# Nanobody replacements at the surface of ribosomal protein bS20

The target is small ribosomal subunit protein bS20 from an Acidobacteriota bacterium.

Target sequence: MANIKSAAKKARRDVKARLRNRGSRSSLKTQLKSFDALILSGNRAEALKLLPAIFGLVDRAQKTGLIHKNAANRKKSRLSIKVKKLK

Starting nanobody, numbered sequentially along the chain: QVKLEESGGGLVQAGRSLRLSCAASEHLFSFNFMGWFRQAPGKERESVAVIVIGNGFISYADSVKGRFTISRDNAKKTLYLQMNSLKPEDTAVYYCAAIPAKRPSKMSWGQGTQVTVSS

This is the structural model for those sequences.
Amino acid sequence: MANIKSAAKKARRDVKARLRNRGSRSSLKTQLKSFDALILSGNRAEALKLLPAIFGLVDRAQKTGLIHKNAANRKKSRLSIKVKKLK
Amino acid sequence: QVKLEESGGGLVQAGRSLRLSCAASEHLFSFNFMGWFRQAPGKERESVAVIVIGNGFISYADSVKGRFTISRDNAKKTLYLQMNSLKPEDTAVYYCAAIPAKRPSKMSWGQGTQVTVSS
Repeated sequence: MANIKSAAKKARRDVKARLRNRGSRSSLKTQLKSFDALILSGNRAEALKLLPAIFGLVDRAQKTGLIHKNAANRKKSRLSIKVKKLK
Repeated sequence: QVKLEESGGGLVQAGRSLRLSCAASEHLFSFNFMGWFRQAPGKERESVAVIVIGNGFISYADSVKGRFTISRDNAKKTLYLQMNSLKPEDTAVYYCAAIPAKRPSKMSWGQGTQVTVSS
């Protein structure tokens, strides 16, 4: 009886965590899309000014387990390269 | 069009505090990012503090961490920058900026407010 209730409680917590993580990844994707739109418009100076904040956002996603360390580093490297290619 | 209006700048002695305000013409939730930037004489404009509106994440420049605090009042459509323990190196024109969610290809900028910190 107790093990069944504990398993049900854990299952509900696991579902809640997966939904929260999915929502957080969607929000991260939206913010990165906004930054990519700034890059596509050719606004290098403005993109450079936001880059530190975007790096912080990616670093927080890594710290909270949304993305792996290597993926976070790759995202930051690719973003830096995209911005530096702008005039 | 989005309008941003800074206020609260001035001349202060080192070690003192100022609070900057940025009044927006739209609800703050219409932006993806808002922030404070500054440009000292002879230098490029740099970010000071940026807030991601959707999740509340805040990024500060290393030079201001622990001294400056960004905050907002959604009902007043206003972004704030509390600047404590001011140093002469903080002397700059401070700008409010935002990226609209519907038009993310362009930052909207205020006209700037001068902050001068005397030693």

Every structure and binding effect described here is computed, and none has been measured.

## Design 1: S59->F

If the binder undergoes S59->F, its complex with the target is predicted to form far more readily. In the binder's CDR2 loop, S59 rests against the target's A53 alone, whereas phenylalanine covers both P52 and A53. The ring probably buries this nonpolar patch of helix better than a small hydroxyl side chain can, outweighing a lost contact between binder M107 and target L50. This design becomes the template, the best so far and the base for further replacements.

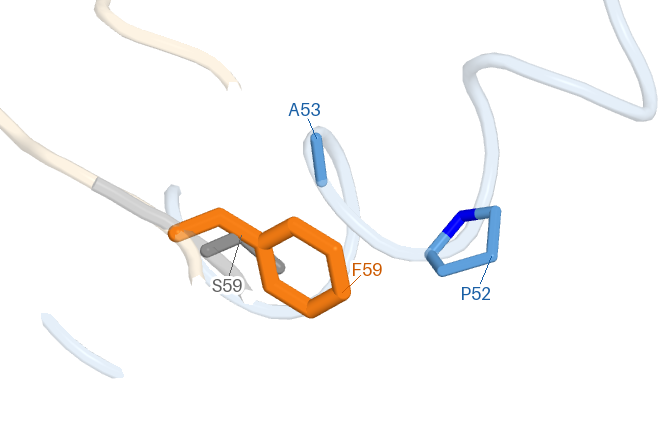
S59->F beside target P52 and A53, with the old side chain gray, the new one orange and target residues blue. Dashes in these pictures mark polar contacts in a single prediction; the description keeps to bonds found in a majority of the models.

## Design 2: V50->I + F57->L

V50->I + F57->L is expected to make the binder less potent than the template. In CDR2, I50 keeps target L50 and trades A53 for L38. Binder F57 lies across target G56, L57 and R60, but leucine in its place only grazes A53. Losing that broad aromatic face is a plausible cause, though the two replacements are not tested separately. The template stays.

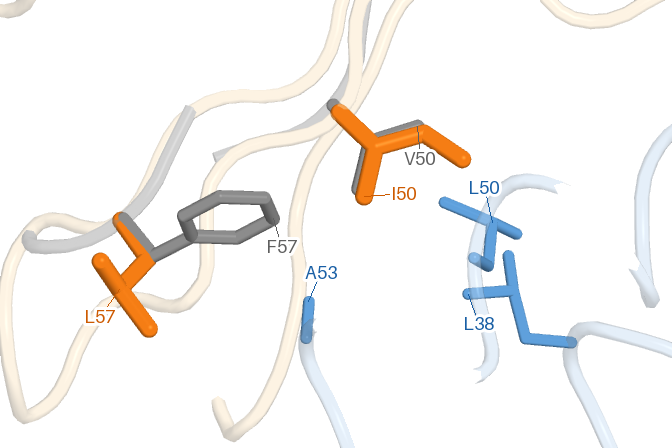
V50->I + F57->L near target L38, L50 and A53, with the old binder laid onto the new pose.

## Design 3: G54->S + N55->D

Binding is modelled for G54->S + N55->D, and the pair helps. CDR2 position 54 only brushes target S27 and Q31, as either glycine or serine. Its neighbour at 55 switches its hydrogen bond from target Q31 to S27. Aspartate is a good acceptor for a serine hydroxyl, and replacing glycine may steady the loop, so either could contribute. Both enter the template.

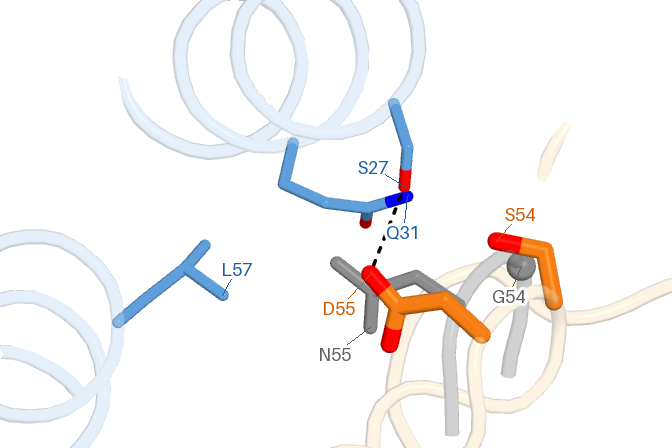
G54->S + N55->D with target S27, Q31 and L57.

## Design 4: P100->Y + S105->Y

With P100->Y + S105->Y, the complex is predicted to form about as readily as before. CDR3 position 100 has no lasting target contact in either form. Y105 leans on target S34 and A37, while binder P104 loses those same partners and the backbone hydrogen bonds from position 105 to target S41 and N43 disappear. Gains and losses may roughly cancel, and the pair is not kept.

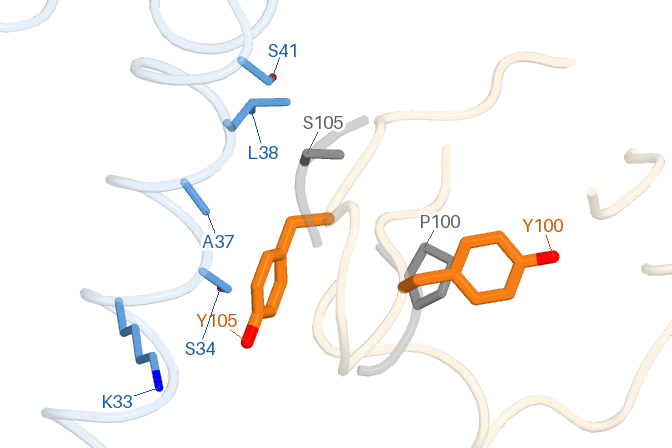
P100->Y + S105->Y with target K33, S34, A37, L38 and S41.

## Design 5: N32->K

N32->K is predicted to render the binder less potent. In CDR1, N32 makes a hydrogen bond to target S34, whereas lysine merely skims T30 and S34. The longer side chain seems poorly sized for this close polar contact. Binder D55 gains a hydrogen bond to target Q31, apparently too little to compensate, and the template keeps N32.

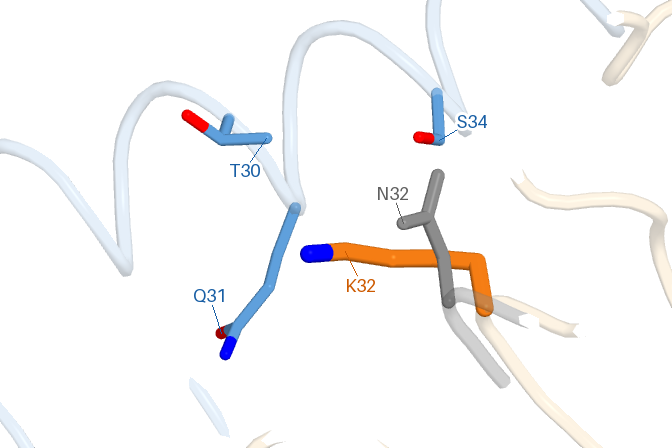
N32->K beside target T30, Q31 and S34.

## Design 6: K106->R

K106->R neither helps nor hurts computed binding. Both side chains sit in CDR3 at the fringe of target L38, N43 and E46. The replacement preserves the positive charge and adds no firm contact, which is consistent with so little changing. K106 stays.

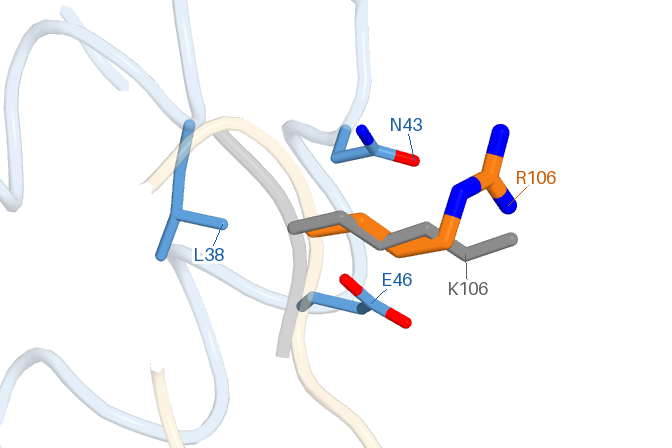
K106->R near target L38, N43 and E46.

## Design 7: F29->S

If the binder takes F29->S, the complex is expected to form about as readily as the template's. Neither residue at this CDR1 position holds a steady contact with the target, which probably explains why a large change in size and polarity is tolerated. The template is unchanged.

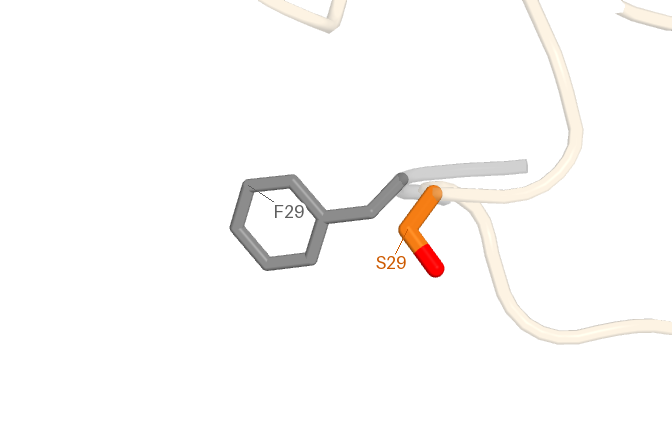
F29->S, with no target residue close enough to be drawn.

## Design 8: F59->A + S105->T

F59->A + S105->T leaves the binder far less potent in the prediction. The template has F59 against target P52 and A53, and the backbone of S105 bonded to target S41 and N43. The new design cannot be placed reliably on the target, so its contacts are unknown. Design 1 makes the missing ring the natural suspect, but threonine's branch could also disturb CDR3. Both replacements are dropped.

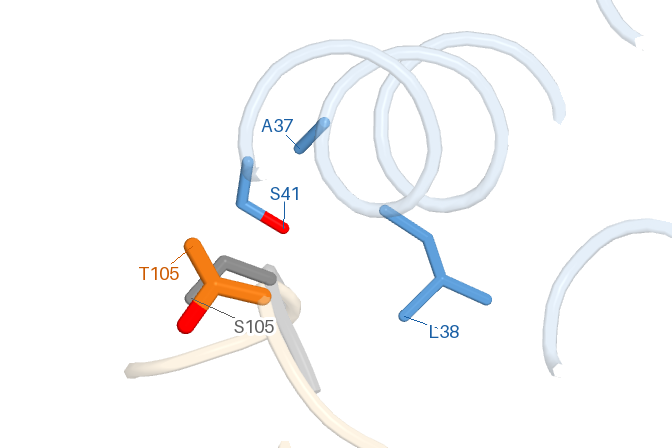
S105->T with target A37, L38 and S41.

## Design 9: N32->S

Modelled binding is about the same after N32->S. Serine preserves the hydrogen bond to target S34, although binder S105 loses its backbone bond to target S41. Set beside the lysine result, this suggests that position 32 suits a short polar side chain, which need not be asparagine. The template retains N32.

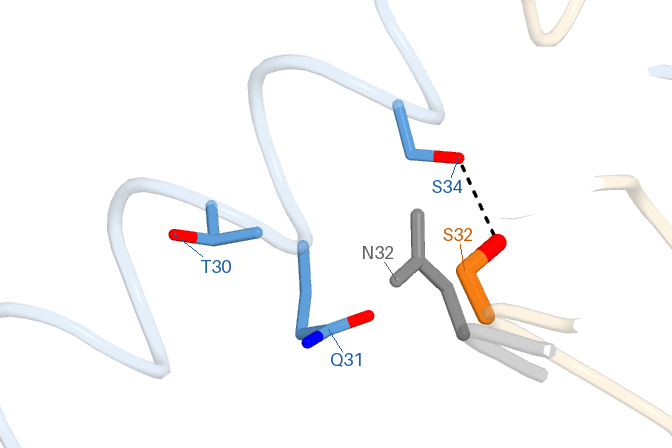
N32->S beside target T30, Q31 and S34.

## Design 10: P104->H

After P104->H, the complex is predicted to form less readily. The CDR3 proline fits against target S34 and A37, about one helical turn apart, while histidine finds no stable partner. Proline also restricts the backbone, so the cost may include loop shape as well as lost contact. P104 stays.

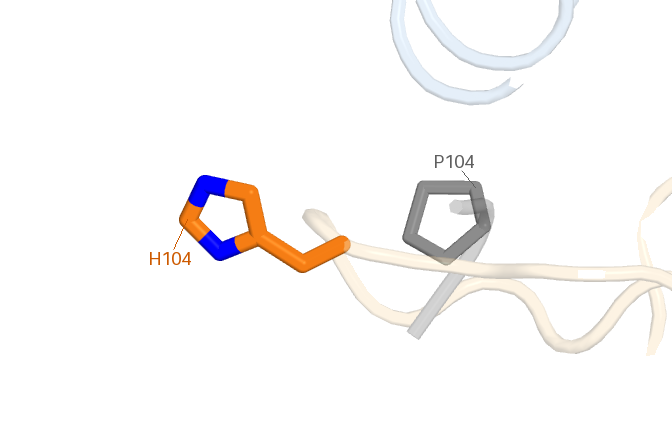
P104->H, with the old binder laid onto the new pose and no target residue near enough to draw.

## Design 11: F33->L + R103->Y + S105->Y

F33->L + R103->Y + S105->Y is expected to make the binder more potent. In CDR1, F33 touches target Q31, L50 and I54, and the smaller leucine keeps only L50. CDR3 position 103 has no steady contact before or after. Y105 gives up the backbone bond to target S41, keeps the one to N43, and lays its side chain against A37 and S41.

The effects spread: binder D55 and M107 gain contact with target S27 and L50 respectively, while binder V50 loses target L50 and binder P104 loses target A37. Unlike in design 4, tyrosine at 105 adds surface while retaining a backbone anchor. That may help, but no single replacement can take the credit. All three join the template.

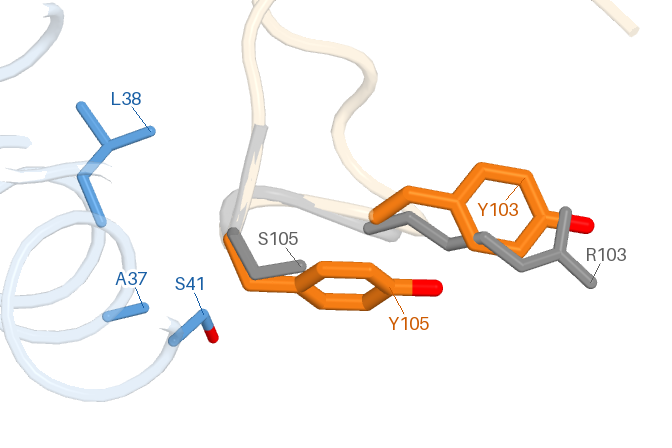
R103->Y + S105->Y with target A37, L38 and S41.

## Design 12: D55->N + F59->S + M107->L

Binding is computed for D55->N + F59->S + M107->L, and it suffers greatly. In the current template, D55 has both a hydrogen bond to target S27 and a salt bridge to target R60, whereas neutral asparagine hardly reaches S27. The binder shifts, and S59 meets target G56 and L57 instead of P52 and A53. In CDR3, L107 keeps target L50 and the backbone bond to E46, but no longer nestles against E46.

Binder L33, F57 and Y105 each lose a contact too. Removing the charge and the ring together plausibly unseats CDR2, though the share of each replacement is unknown. None is carried forward.

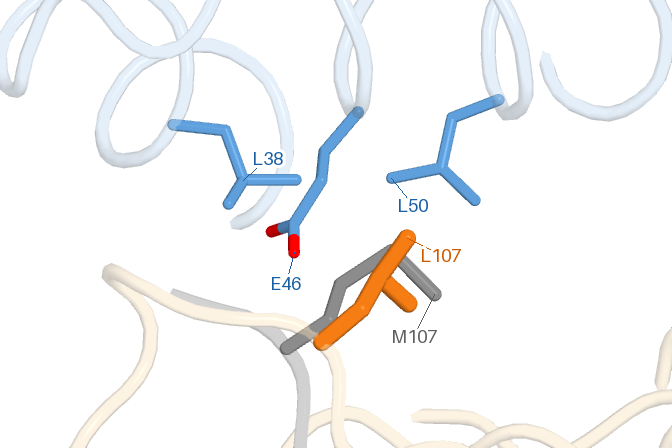
M107->L beside target L38, E46 and L50.

## Design 13: F59->W + Y105->D

If the binder undergoes F59->W + Y105->D, the complex is predicted to form about as readily. Tryptophan covers target P52 and A53 as phenylalanine does. D105 still touches target A37 and S41, and its backbone bonds to both S41 and N43. Unless opposing effects cancel, position 59 accepts another aromatic ring and position 105 accepts quite different chemistry. The template stands.

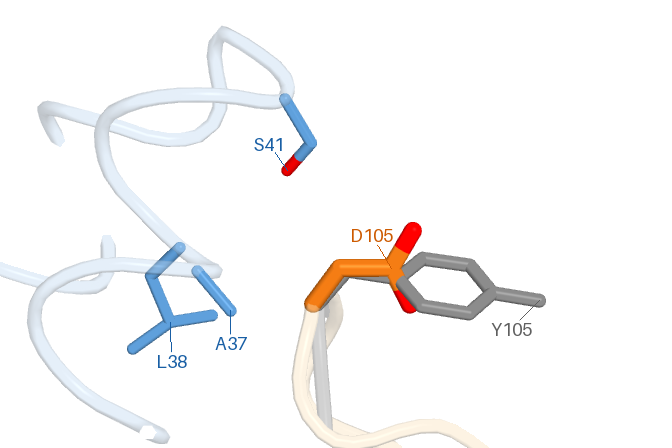
Y105->D with target A37, L38 and S41.

## Design 14: P100->Y

P100->Y alone is expected to render the binder less potent. Neither residue engages the target steadily, yet contacts change elsewhere. Binder Y105 loses its backbone bond to target N43 and takes over target S34 from binder P104, and binder D55 sits less snugly on target S27. New contacts link binder N32 to target Q31 and binder I99 to target L50.

Design 4 shows a similar CDR3 rearrangement, without a net cost in that setting. Proline may therefore shape the loop in a way whose value depends on its neighbours. P100 is retained.

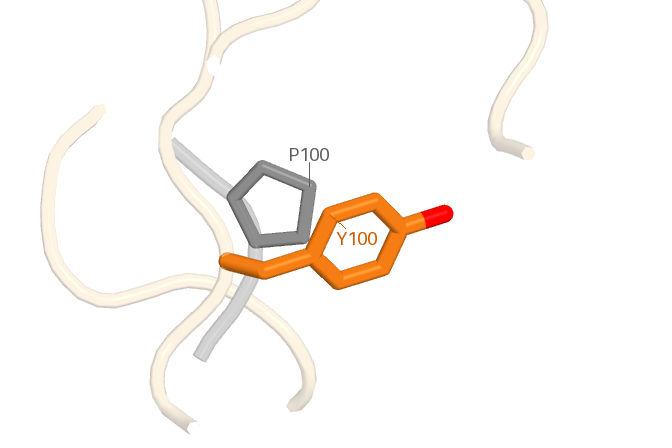
P100->Y, with no target residue within drawing range.

## Design 15: N32->L + P104->L + Y105->Q

N32->L + P104->L + Y105->Q greatly hurts predicted binding. In the template, N32 and P104 both meet target S34, while Y105 engages target A37, S41 and N43. No dependable arrangement of the new complex emerges, so there are no new contacts to compare. Leucine cannot make the side-chain hydrogen bond of N32 or restrain a loop like proline, and these losses may compound. The template is unchanged.

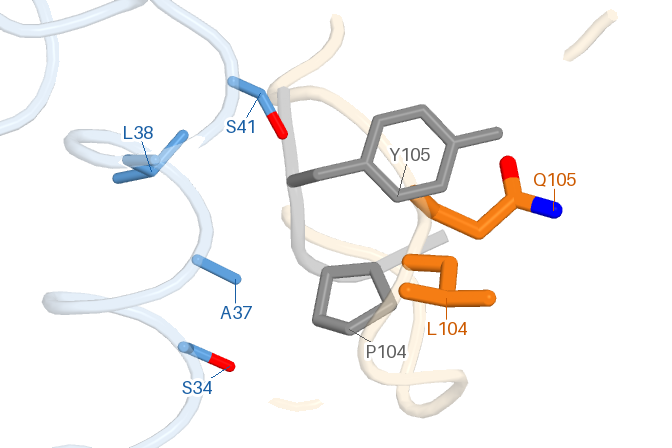
P104->L + Y105->Q near target S34, A37, L38 and S41, with the variant laid onto the earlier design's pose.

## Design 16: D55->G + P104->T

With D55->G + P104->T, the complex is expected to form far less readily. Glycine forfeits the hydrogen bond to target S27 and the salt bridge to R60, leaving a glancing touch on Q31. T104 exchanges contact with target S34 for a backbone bond to S41. Binder V52 also loses target L57, and binder Y105 loses target A37. Both loops may become looser on top of these losses, and neither replacement is kept.

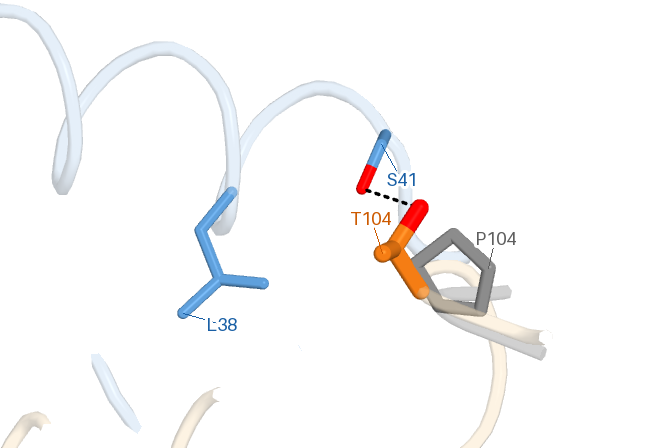
P104->T near target L38 and S41, with the old binder laid onto the new pose.

## Design 17: V52->F + F59->R + Y105->K

V52->F + F59->R + Y105->K is predicted to lower the binder's potency. In CDR2, F52 adds target A53 and I54 to valine's partners, Q31 and L57, and R59 still reaches target P52 and A53. K105 loses target A37 but gains a backbone bond to S41, while binder M107 loses target L50.

The contacts alone do not clearly explain the decline. Two added positive charges may be unwelcome on a target rich in lysine and arginine, or the larger ring at 52 may crowd the fit. The template stays.

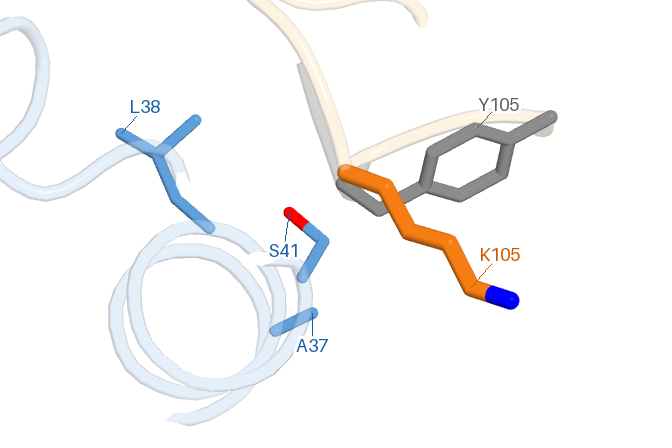
Y105->K with target A37, L38 and S41.

## Design 18: F57->K

Binding is modelled for F57->K, which hurts it severely. Binder F57 spans target G56, L57 and R60, and with lysine there the binder has no trustworthy placement. Glycine leaves an open patch on a helix where a flat ring can settle. Lysine lacks that shape and would bring positive charge near target R60. Together with design 2, this single replacement argues for the ring, and F57 remains.

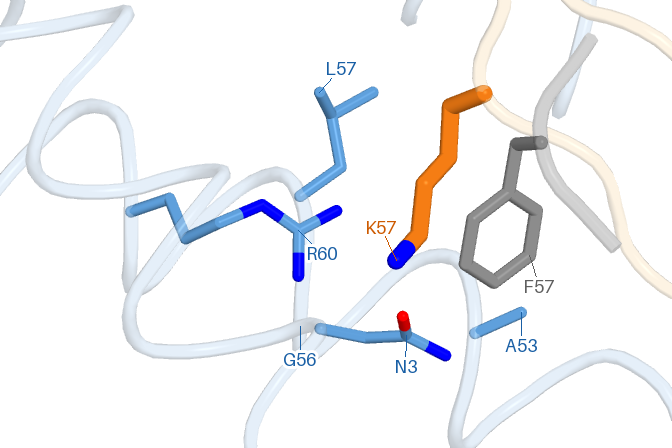
F57->K with target N3, A53, G56, L57 and R60.

## Design 19: F29->S

If the current template takes F29->S, the complex is predicted to form about as readily. As in design 7, neither side chain has a lasting target contact, so the intervening replacements appear to have given this CDR1 position no new role. F29 stays.

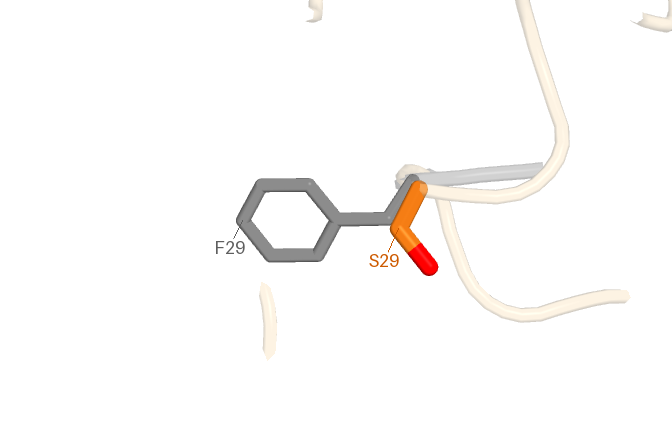
F29->S, with no target residue near enough to appear.

## The best design and what the target wants

Design 11 is the best overall, and it is predicted to bind far better than the starting nanobody, with a confidently modelled interface. It carries F33->L + G54->S + N55->D + S59->F + R103->Y + S105->Y.

Final sequence: QVKLEESGGGLVQAGRSLRLSCAASEHLFSFNLMGWFRQAPGKERESVAVIVISDGFIFYADSVKGRFTISRDNAKKTLYLQMNSLKPEDTAVYYCAAIPAKYPYKMSWGQGTQVTVSS

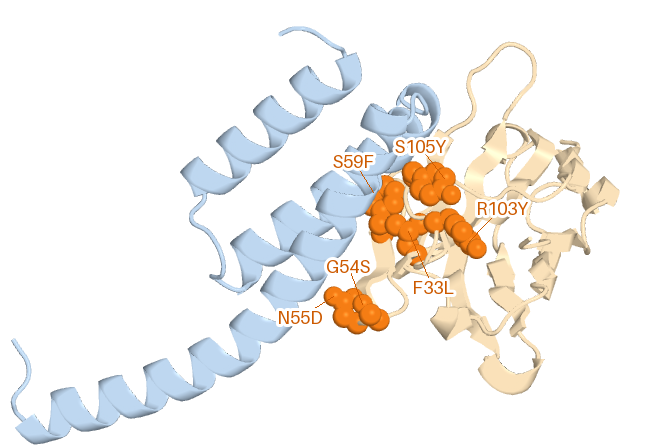
The whole final complex, with the target pale blue, the binder pale orange and side chains that differ from the start as orange spheres.

The predictions favor a binder that lays aromatic CDR2 side chains on the target's helical surface: F57 over target G56, L57 and R60, and phenylalanine, or probably tryptophan, at 59 over target P52 and A53. Beside these, they favor aspartate at 55 for target S27 and R60, though that evidence comes from combined replacements, and a short hydrogen-bonding residue at 32 for target S34.

In CDR3, they favor prolines at 100 and 104, with tyrosine or aspartate at 105 lying against target A37 and S41 and keeping the backbone bond to N43. Binder L33, M107 and the framework residues F37, R45 and W109 cover target E46, K49 and L50, although none is tested alone. Serine at binder position 29 and arginine at 106 are tolerated without gain.

The predictions disfavor small or positively charged residues at binder positions 57 and 59, lysine at 32, combinations that remove the charge at 55, and loss of the CDR3 prolines, even the one with no steady target contact.